Mutating a nanobody against a MazG-like domain protein

The target is an NTP pyrophosphohydrolase MazG-like domain-containing protein, with this sequence: MNTLDQLVKAVEQWSIDKDLHNGNSDRQALKFYEEAGEVASALSRGQMDALKDGIGDTVVTLIILAQQHDMTLQECLQYAYDEIKGRKGKTINGTFIKEADLKE

The starting nanobody, numbered sequentially rather than by an antibody scheme, is: QVQLQESGGGLVQAGGSLRLSCAASERIDSLGAVGWFRQGPGKEREFAAAIMILLDVIYYADSVKGRFTISRDNDKNTVYLQMNSLKPDDTAVYYCAARRRGEGGQVYKPESYSYWGQGTQVTVSS

Backbone model:
Amino acid sequence: MNTLDQLVKAVEQWSIDKDLHNGNSDRQALKFYEEAGEVASALSRGQMDALKDGIGDTVVTLIILAQQHDMTLQECLQYAYDEIKGRKGKTINGTFIKEADLKE
Amino acid sequence: QVQLQESGGGLVQAGGSLRLSCAASERIDSLGAVGWFRQGPGKEREFAAAIMILLDVIYYADSVKGRFTISRDNDKNTVYLQMNSLKPDDTAVYYCAARRRGEGGQVYKPESYSYWGQGTQVTVSS
């Protein structure tokens, strides 16, 4: 079983080999929406294999999109984590609500 | 603000070689991509070569593939274009271009680059 780092590197190289990393990022964003829609479809139908595939494919599209903008998935995740790691709030009905949105 | 300065242009006989340099005001590793474009007399600016810095992937236009080599020296903040087997059709003003990480775009398109040098003239006589 590959580590996450090994898998991200492998997908990056696959994208380079297919010349996807230098593609049109607007079209790649449309591909991301397509894959996200397939995740929603899998959830609505209770199809666990399709859900696993959709989650993986969605991450693949994001790795390629990052490459098209001279970034790595890792640095994008780091940027987001740095924002959330100090975020305060509560989980209500399965949804995390920021402290600023909890007033009232 | 990235500042770029080209050098190394000149007059050369067909079959000869030149090496162009592009000195950047920032570290090469902080850029997204660096490219070389050229504009011949009465022609539109066209792609010659580029390197995507993070991925270390190099692209060449078909017209220069096998004759031109792009490279970099991070210690000198400089990107090079080694031009061999030069032809009269290679006569042009050569521009260095760069973009920051995050800007994106296909490397062969001029609009993918926000920063441009002043250009250096290369003239290849027959």
């Amino acid at each position: 079983m590959n580590t996450l780092d090994q898998l991200v590197k492998a997908v990056e190289q696959w994208s380079i080999d297919k010349d996807l990393h230098n593609g049109n990022s607007d079209r790649q964003a449309l591909k991301f929406y397509e894959e996200a829609g397939e995740v929603a479809s899998a959830l609505s139908r209770g199809q666990m294999d399709a859900l696993k595939d959709g989650i993986g494919d969605t991450v693949v599209t994001l790795i390629i999109l990052a490459q098209q903008h001279d970034m790595t998935l890792q640095e994008c995740l780091q940027y987001a984590y740095d924002e959330i790691k100090g975020r305060k709030g509560k989980t209500i009905n399965g949804t995390f609500i920021k402290e600023a949105d909890l007033k009232e | 603000q990235v500042q770029l300065q080209e050098s190394g242009g000149g007059l050369v006989q067909a079959g000869g070689s030149l090496r162009l340099s592009c000195a950047a005001s920032e570290r090469i590793d902080s850029l997204g991509a660096v490219g070389w474009f050229r504009q011949g007399p009465g022609k539109e600016r066209e792609f010659a070569a580029a390197i995507m810095i993070l991925l270390d992937v190099i692209y060449y236009a078909d017209s220069v593939k096998g004759r031109f080599t792009i490279s970099r020296d991070n210690d000198k903040n400089t990107v090079y274009l080694q031009m061999n087997s030069l032809k009269p059709d290679d006569t042009a003003v050569y521009y260095c271009a760069a973009r920051r990480r995050g800007e994106g775009g296909q490397v062969y398109k001029p609009e993918s680059y926000s920063y441009w040098g002043q250009g250096t003239q290369v003239t290849v006589s027959s």

Every structure and every verdict on binding below comes from computation, and none has been measured.

1. The first mutation is R101F, in the nanobody's CDR3, and the prediction is a far worse binder than the starting design. R101 lies against target D70, donates a hydrogen bond to its backbone and forms a salt bridge with target E75. Phenylalanine has neither a charge nor a side-chain donor, and the variant cannot be placed reliably on the target. An aromatic ring is probably a poor partner for this acidic patch. The starting design remains the template, meaning the best design so far, on which the next mutation is made.

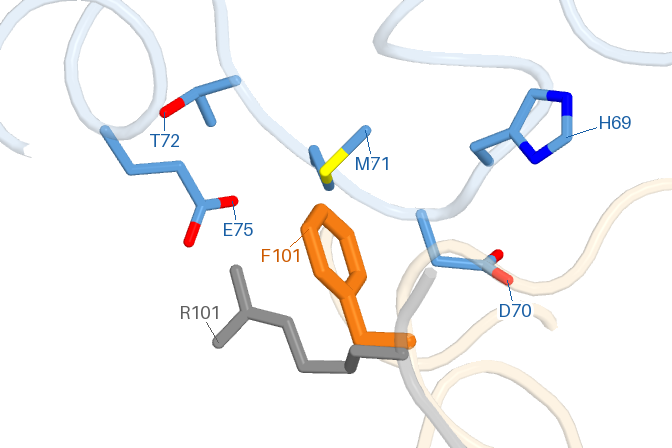
R101F is laid onto the template's pose near target D70 and E75, with the old side chain in gray, the new one in orange and target residues in blue. Dashes in these pictures mark polar contacts in a single prediction; the text follows the consensus of the predictions, so the two can differ.

2. The Y59F variant, altered in CDR2, is set against the template, and its predicted binding is superior. Y59 forms hydrogen bonds with target D19 and H21 and rests against target N22. Removing the hydroxyl gives up those bonds, but the ring now lies against both H21 and N22, and nanobody V57 also comes into contact with H21. A polar group must shed water to enter an interface, so the hydrogen bonds may have been worth less than the packing that replaces them. Y59F joins the template.

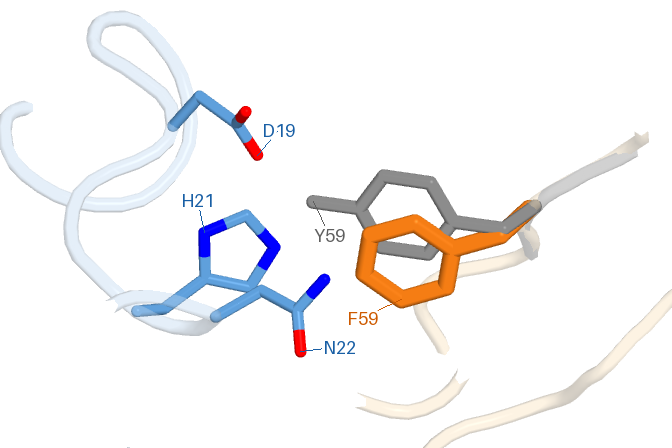
Y59F is shown with target D19, H21 and N22.

3. Under G32R, in CDR1, the interface is expected to become much weaker. G32 only grazes target D70, and an arginine might seem well placed to pair with that acid, yet the variant has no dependable modelled complex. One plausible reading is that a long side chain does not fit in the space around this glycine. The template keeps G32.

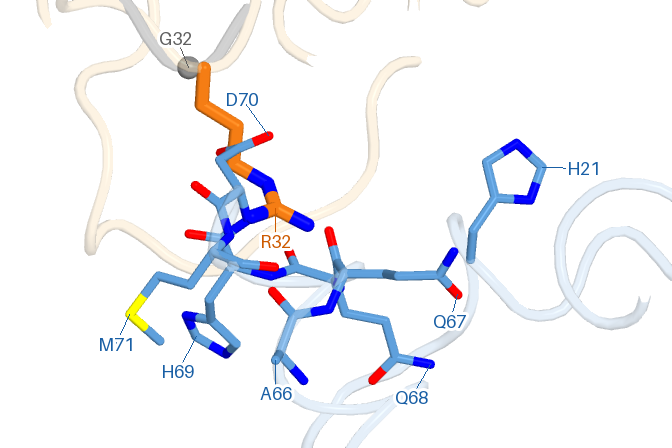
G32R is overlaid on the template's pose, with target H21 and the stretch from A66 to M71.

4. Next comes G104Q, in CDR3: by prediction, a far poorer binder. G104 sits at the very edge of contact with target Q68, H69 and D70. Glutamine could in principle offer them hydrogen bonds, but the model no longer settles on a binding arrangement. Glycine takes little room and allows backbone angles that other residues resist, and either property could matter in this loop. The mutation is dropped.

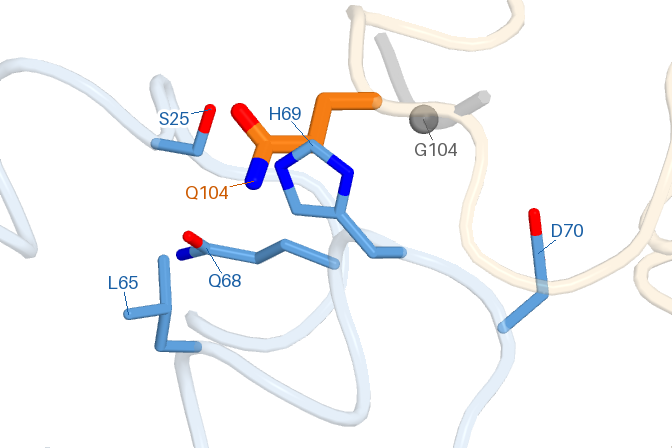
G104Q is placed on the template's pose beside target Q68, H69 and D70.

5. Compared with the template, the R101N variant is computed to bind far less well. Asparagine is polar and can donate hydrogen bonds, but it is neutral and much shorter than the arginine that spans target D70 and E75. No trustworthy pose emerges. Together with step 1, this suggests that the position needs arginine's reach, its charge or both, and that bulk or polarity alone is not enough. R101 stays.

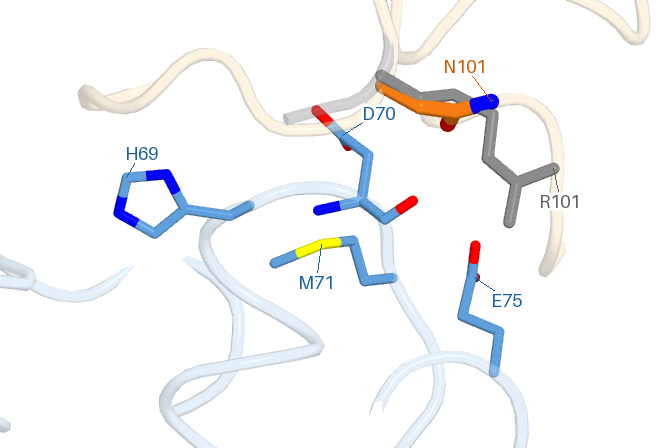
R101N is superimposed on the template's pose, with target H69, D70, M71 and E75.

6. With V57I, in CDR2, the modelled interface becomes weaker. V57 touches both I16 and H21 of the target, whereas isoleucine keeps I16 and loses H21. The side chain gains just one carbon and remains hydrophobic, yet it apparently fits less well between these neighbours. A larger residue does not necessarily make more contact. The template is unchanged.

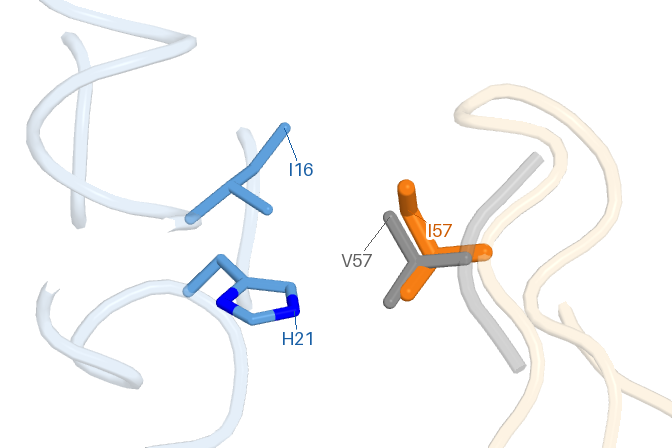
V57I appears alongside target I16 and H21.

7. For R99K, in CDR3, the forecast is a much worse binder. R99 forms a salt bridge with target D70. Lysine preserves the positive charge, but the position of the nanobody on the target becomes uncertain. Arginine reaches farther, and its flat guanidinium group can meet a carboxylate in ways that lysine's amine cannot, so geometry probably matters here as well as charge. R99 is retained.

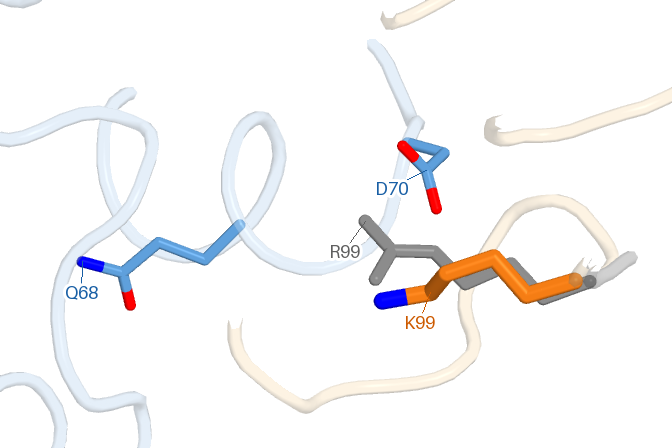
R99K is laid onto the template's pose next to target Q68 and D70.

8. The Q106K variant, also in CDR3, is weighed against the template, and its predicted binding is far inferior. Q106 makes a hydrogen bond to the backbone of target N22 and nestles against N22 and G23. With lysine there is no reliable complex to inspect. The neutral amide of glutamine can both donate and accept hydrogen bonds, which may suit this target loop better than a charged group that only donates. Q106 remains in place.

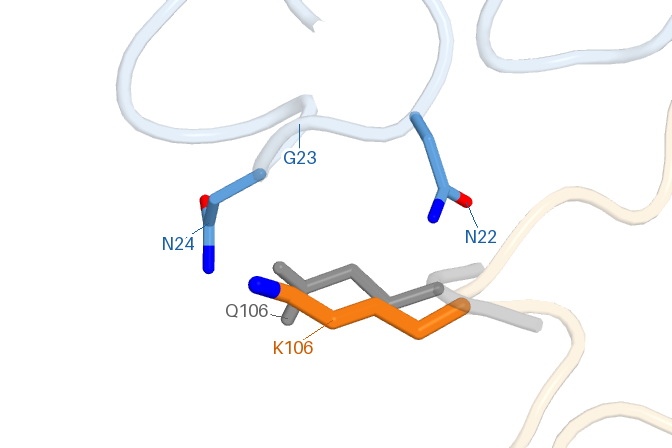
Q106K is shown with target N22, G23 and N24.

9. Under G104R, the interface is predicted to weaken sharply. The glycine's faint contacts with target Q68, H69 and D70 give way to a complex that cannot be modelled with confidence. As in step 3, putting arginine near the acidic D70 brings no benefit. Since neutral glutamine also fares badly at 104, the loss of glycine is a likelier cause than the added charge. The template keeps G104.

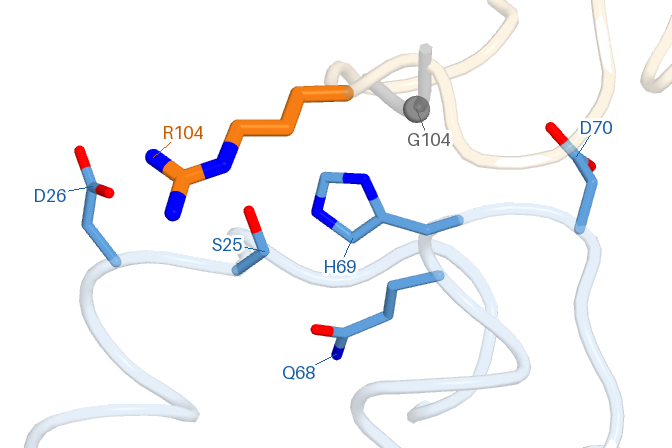
G104R is overlaid on the template's pose among target S25, D26, Q68, H69 and D70.

10. The next mutation is L55W, in CDR2, and the computation points to a better binder. L55 contacts target H21 and Q67. Tryptophan gives up H21 but stays against Q67, extends to E12 and I16 on a target helix, and adds a hydrogen bond to the Q67 backbone. Nanobody L54 also gains contact with target D70. The indole offers a broad surface together with an NH donor, a combination that seems to suit this space between helical residues. L55W is carried forward with Y59F.

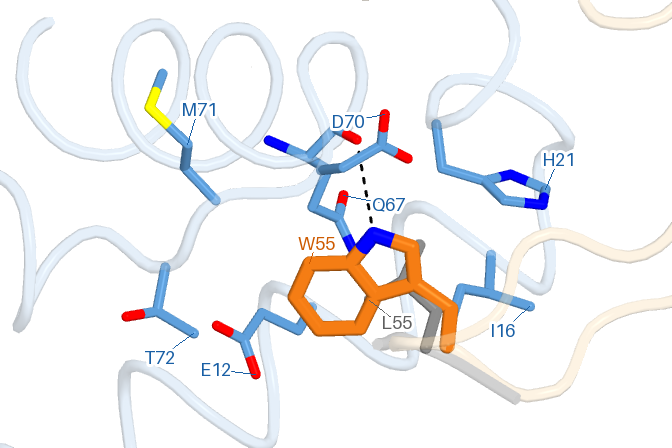
L55W is shown with target residues including E12, I16, H21 and Q67.

11. Set beside this new template, the G104K variant shows far poorer predicted binding. Where glycine only skims target Q68, H69 and D70, lysine leans on H69 and forms a salt bridge with target D26. Meanwhile, nanobody V107 loses its packing against target N22. That loss hints that accommodating a side chain at 104 disturbs the rest of CDR3, so an attractive new contact has to be judged along with its effects elsewhere. The mutation is set aside.

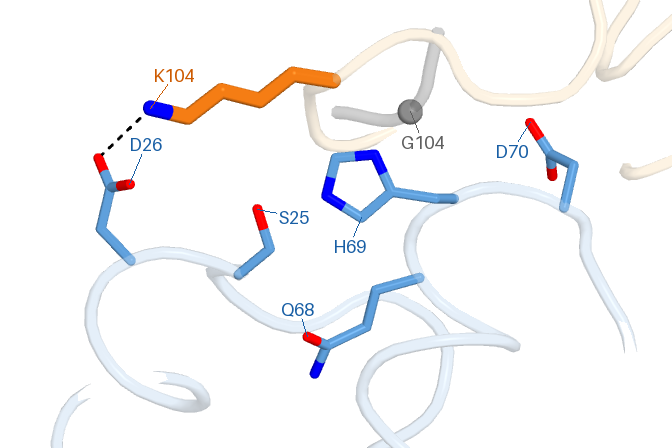
G104K appears with target S25, D26, Q68, H69 and D70.

12. With G102V, in CDR3, the computed interface becomes much weaker. G102 uses its backbone to hydrogen bond with target H69, including a direct link between the two main chains. Valine has the same backbone groups, but the variant yields no convincing pose. Its branched side chain probably obstructs so close an approach or changes the shape of the loop. G102 is kept.

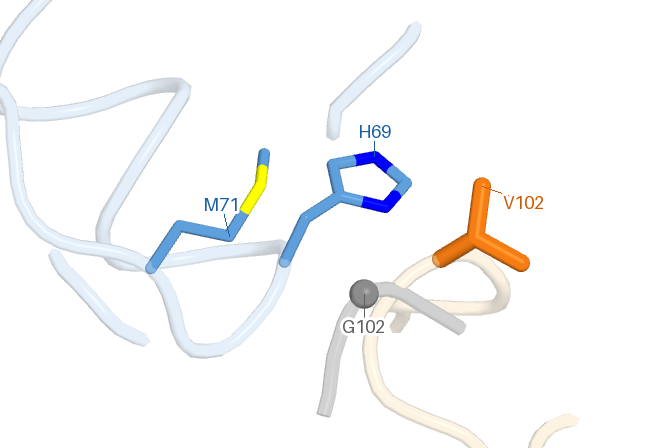
G102V is shown beside target H69 and M71.

13. For L54P, in CDR2, the prediction is a far worse binder. L54 rests against target D70 and M71, and with proline the binding mode is left unresolved. Proline shortens the side chain's reach, removes the backbone NH and restricts the main chain. It may therefore cost the leucine's own contacts and also displace the neighbouring nanobody residue W55. The template retains L54.

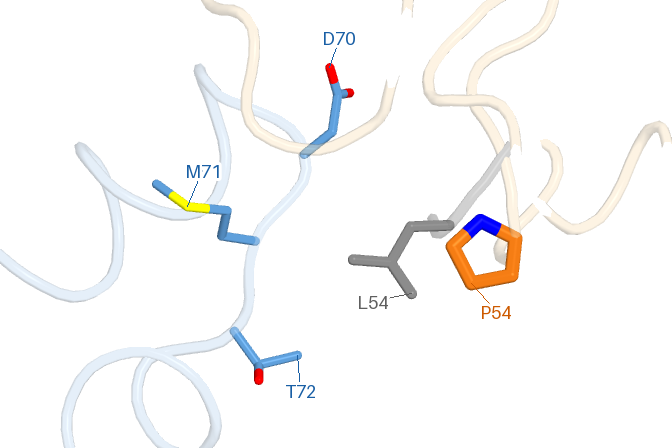
L54P is placed on the template's pose near target D70, M71 and T72.

14. The V57T variant is compared with the template, and its modelled binding comes out ahead. Threonine has nearly the shape of valine, with a hydroxyl in place of one methyl group. It preserves the contacts with target I16 and H21 and adds a hydrogen bond to H21. Nearby, nanobody M52 gains contact with target N22, and nanobody W55 with target H21. Read alongside step 6, this suggests a site that suits valine's size and rewards a polar group added within that size. V57T enters the template with Y59F and L55W.

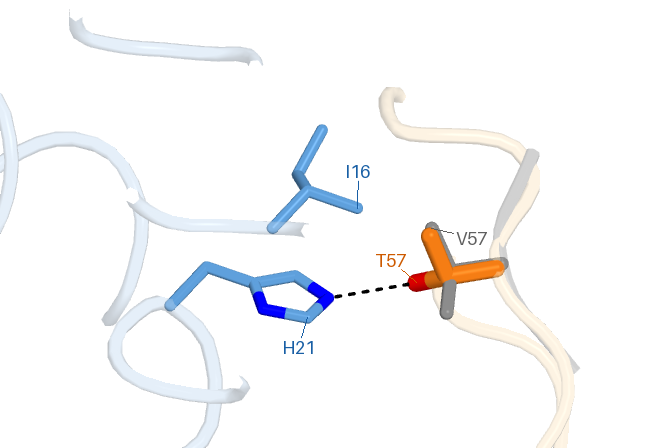
V57T is shown with target I16 and H21.

15. Under R101F, now made on the updated template, the interface is again expected to become much weaker. In this template R101 simply lies against target D70, without its earlier hydrogen bond or its salt bridge to target E75. It therefore looks easier to replace, but phenylalanine still leaves the complex poorly defined. The remaining contact does not explain so large a loss, although longer-range attraction to the acidic patch may contribute. R101 stays.

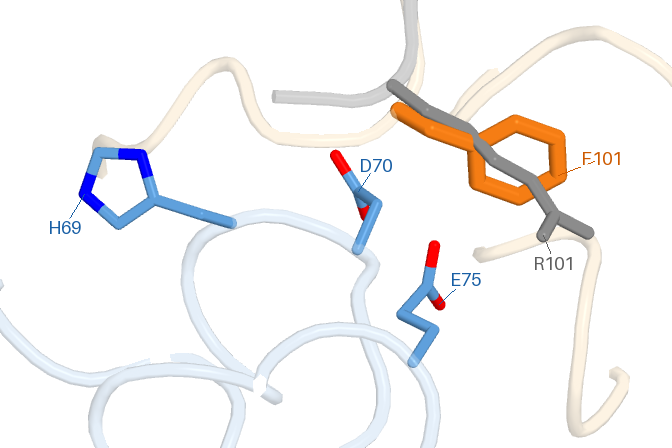
R101F is superimposed on the template's pose, with target H69, D70 and E75.

16. Next is L54R: by prediction, a roughly neutral change. Leucine's packing against target D70 and M71 is exchanged for a hydrogen bond to the D70 backbone, contact with target T72 and a salt bridge with target E75. Nanobody W55 picks up contact with M71. The new polar interactions may only just repay the cost of removing water from arginine and holding its flexible chain still. With no clear gain, the template keeps leucine.

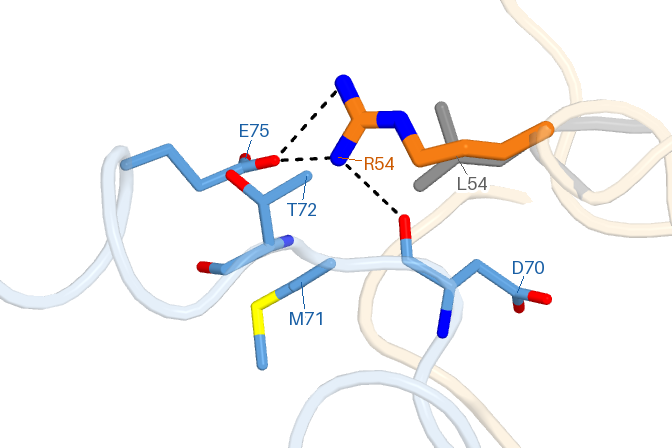
L54R appears with target D70, M71, T72 and E75.

17. The G104S variant is set against the template, and its computed binding is far inferior. Serine is a small addition where glycine just brushes target Q68, H69 and D70, yet even this variant has no secure placement. Small, long, neutral and charged replacements have now all fared badly. The simplest inference is that the loop needs glycine's backbone freedom or its lack of a side chain. The mutation is not kept.

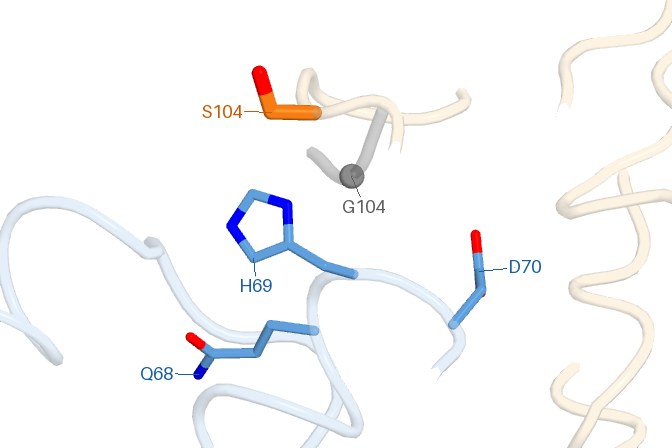
G104S is shown near target Q68, H69 and D70.

The best design overall is the template from step 14, which carries L55W, V57T and Y59F, all in CDR2. It is predicted to bind far better than the starting nanobody, and its interface is modelled with confidence.

Its sequence is: QVQLQESGGGLVQAGGSLRLSCAASERIDSLGAVGWFRQGPGKEREFAAAIMILWDTIFYADSVKGRFTISRDNDKNTVYLQMNSLKPDDTAVYYCAARRRGEGGQVYKPESYSYWGQGTQVTVSS

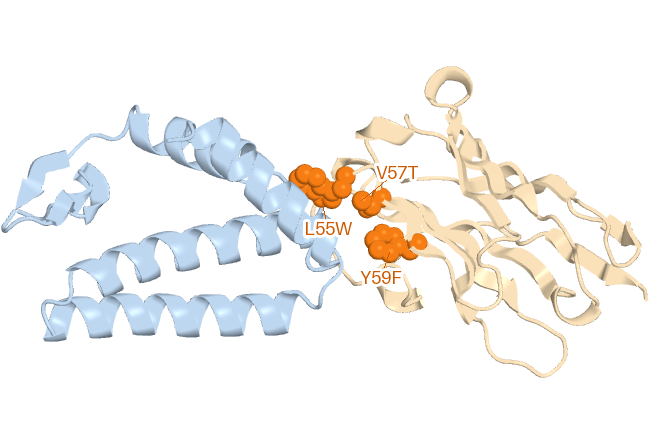
The whole final complex is shown with the target in pale blue, the nanobody in pale orange and the side chains changed by L55W, V57T and Y59F as orange spheres.

Around target I16, H21 and N22, the predictions favor close, mostly nonpolar packing from CDR2, with hydrogen bonds that come as part of a good fit. Nanobody position 55 suits a tryptophan that spans target E12, I16, H21 and Q67 and bonds to the Q67 backbone. Position 57 suits a compact threonine that bonds to target H21, and position 59 prefers phenylalanine to tyrosine, sharing target H21 and N22 with nanobody M52. Position 54 accepts either leucine against target D70 and M71 or arginine reaching target E75.

In CDR3, the predictions favor keeping the existing residues. Nanobody R99 and R101 face the acidic target D70, G102 brings its backbone against target H69, and G104 probably preserves the shape of the loop. Nanobody Q106 and the backbone of V107 supply hydrogen bonds to target N22, although V107, like M52, is never varied and its preferences are untested.

The changes to avoid, by these predictions, are replacing the nanobody's glycine at 104, putting arginine at 32 or valine at 102, and introducing proline at 54 or isoleucine at 57. Lysine is a poor substitute at 99 and 106, as are phenylalanine and asparagine at 101. The modelled gains against this target come from refining the CDR2 side chains that already touch it while leaving the glycines and polar anchors of CDR3 intact.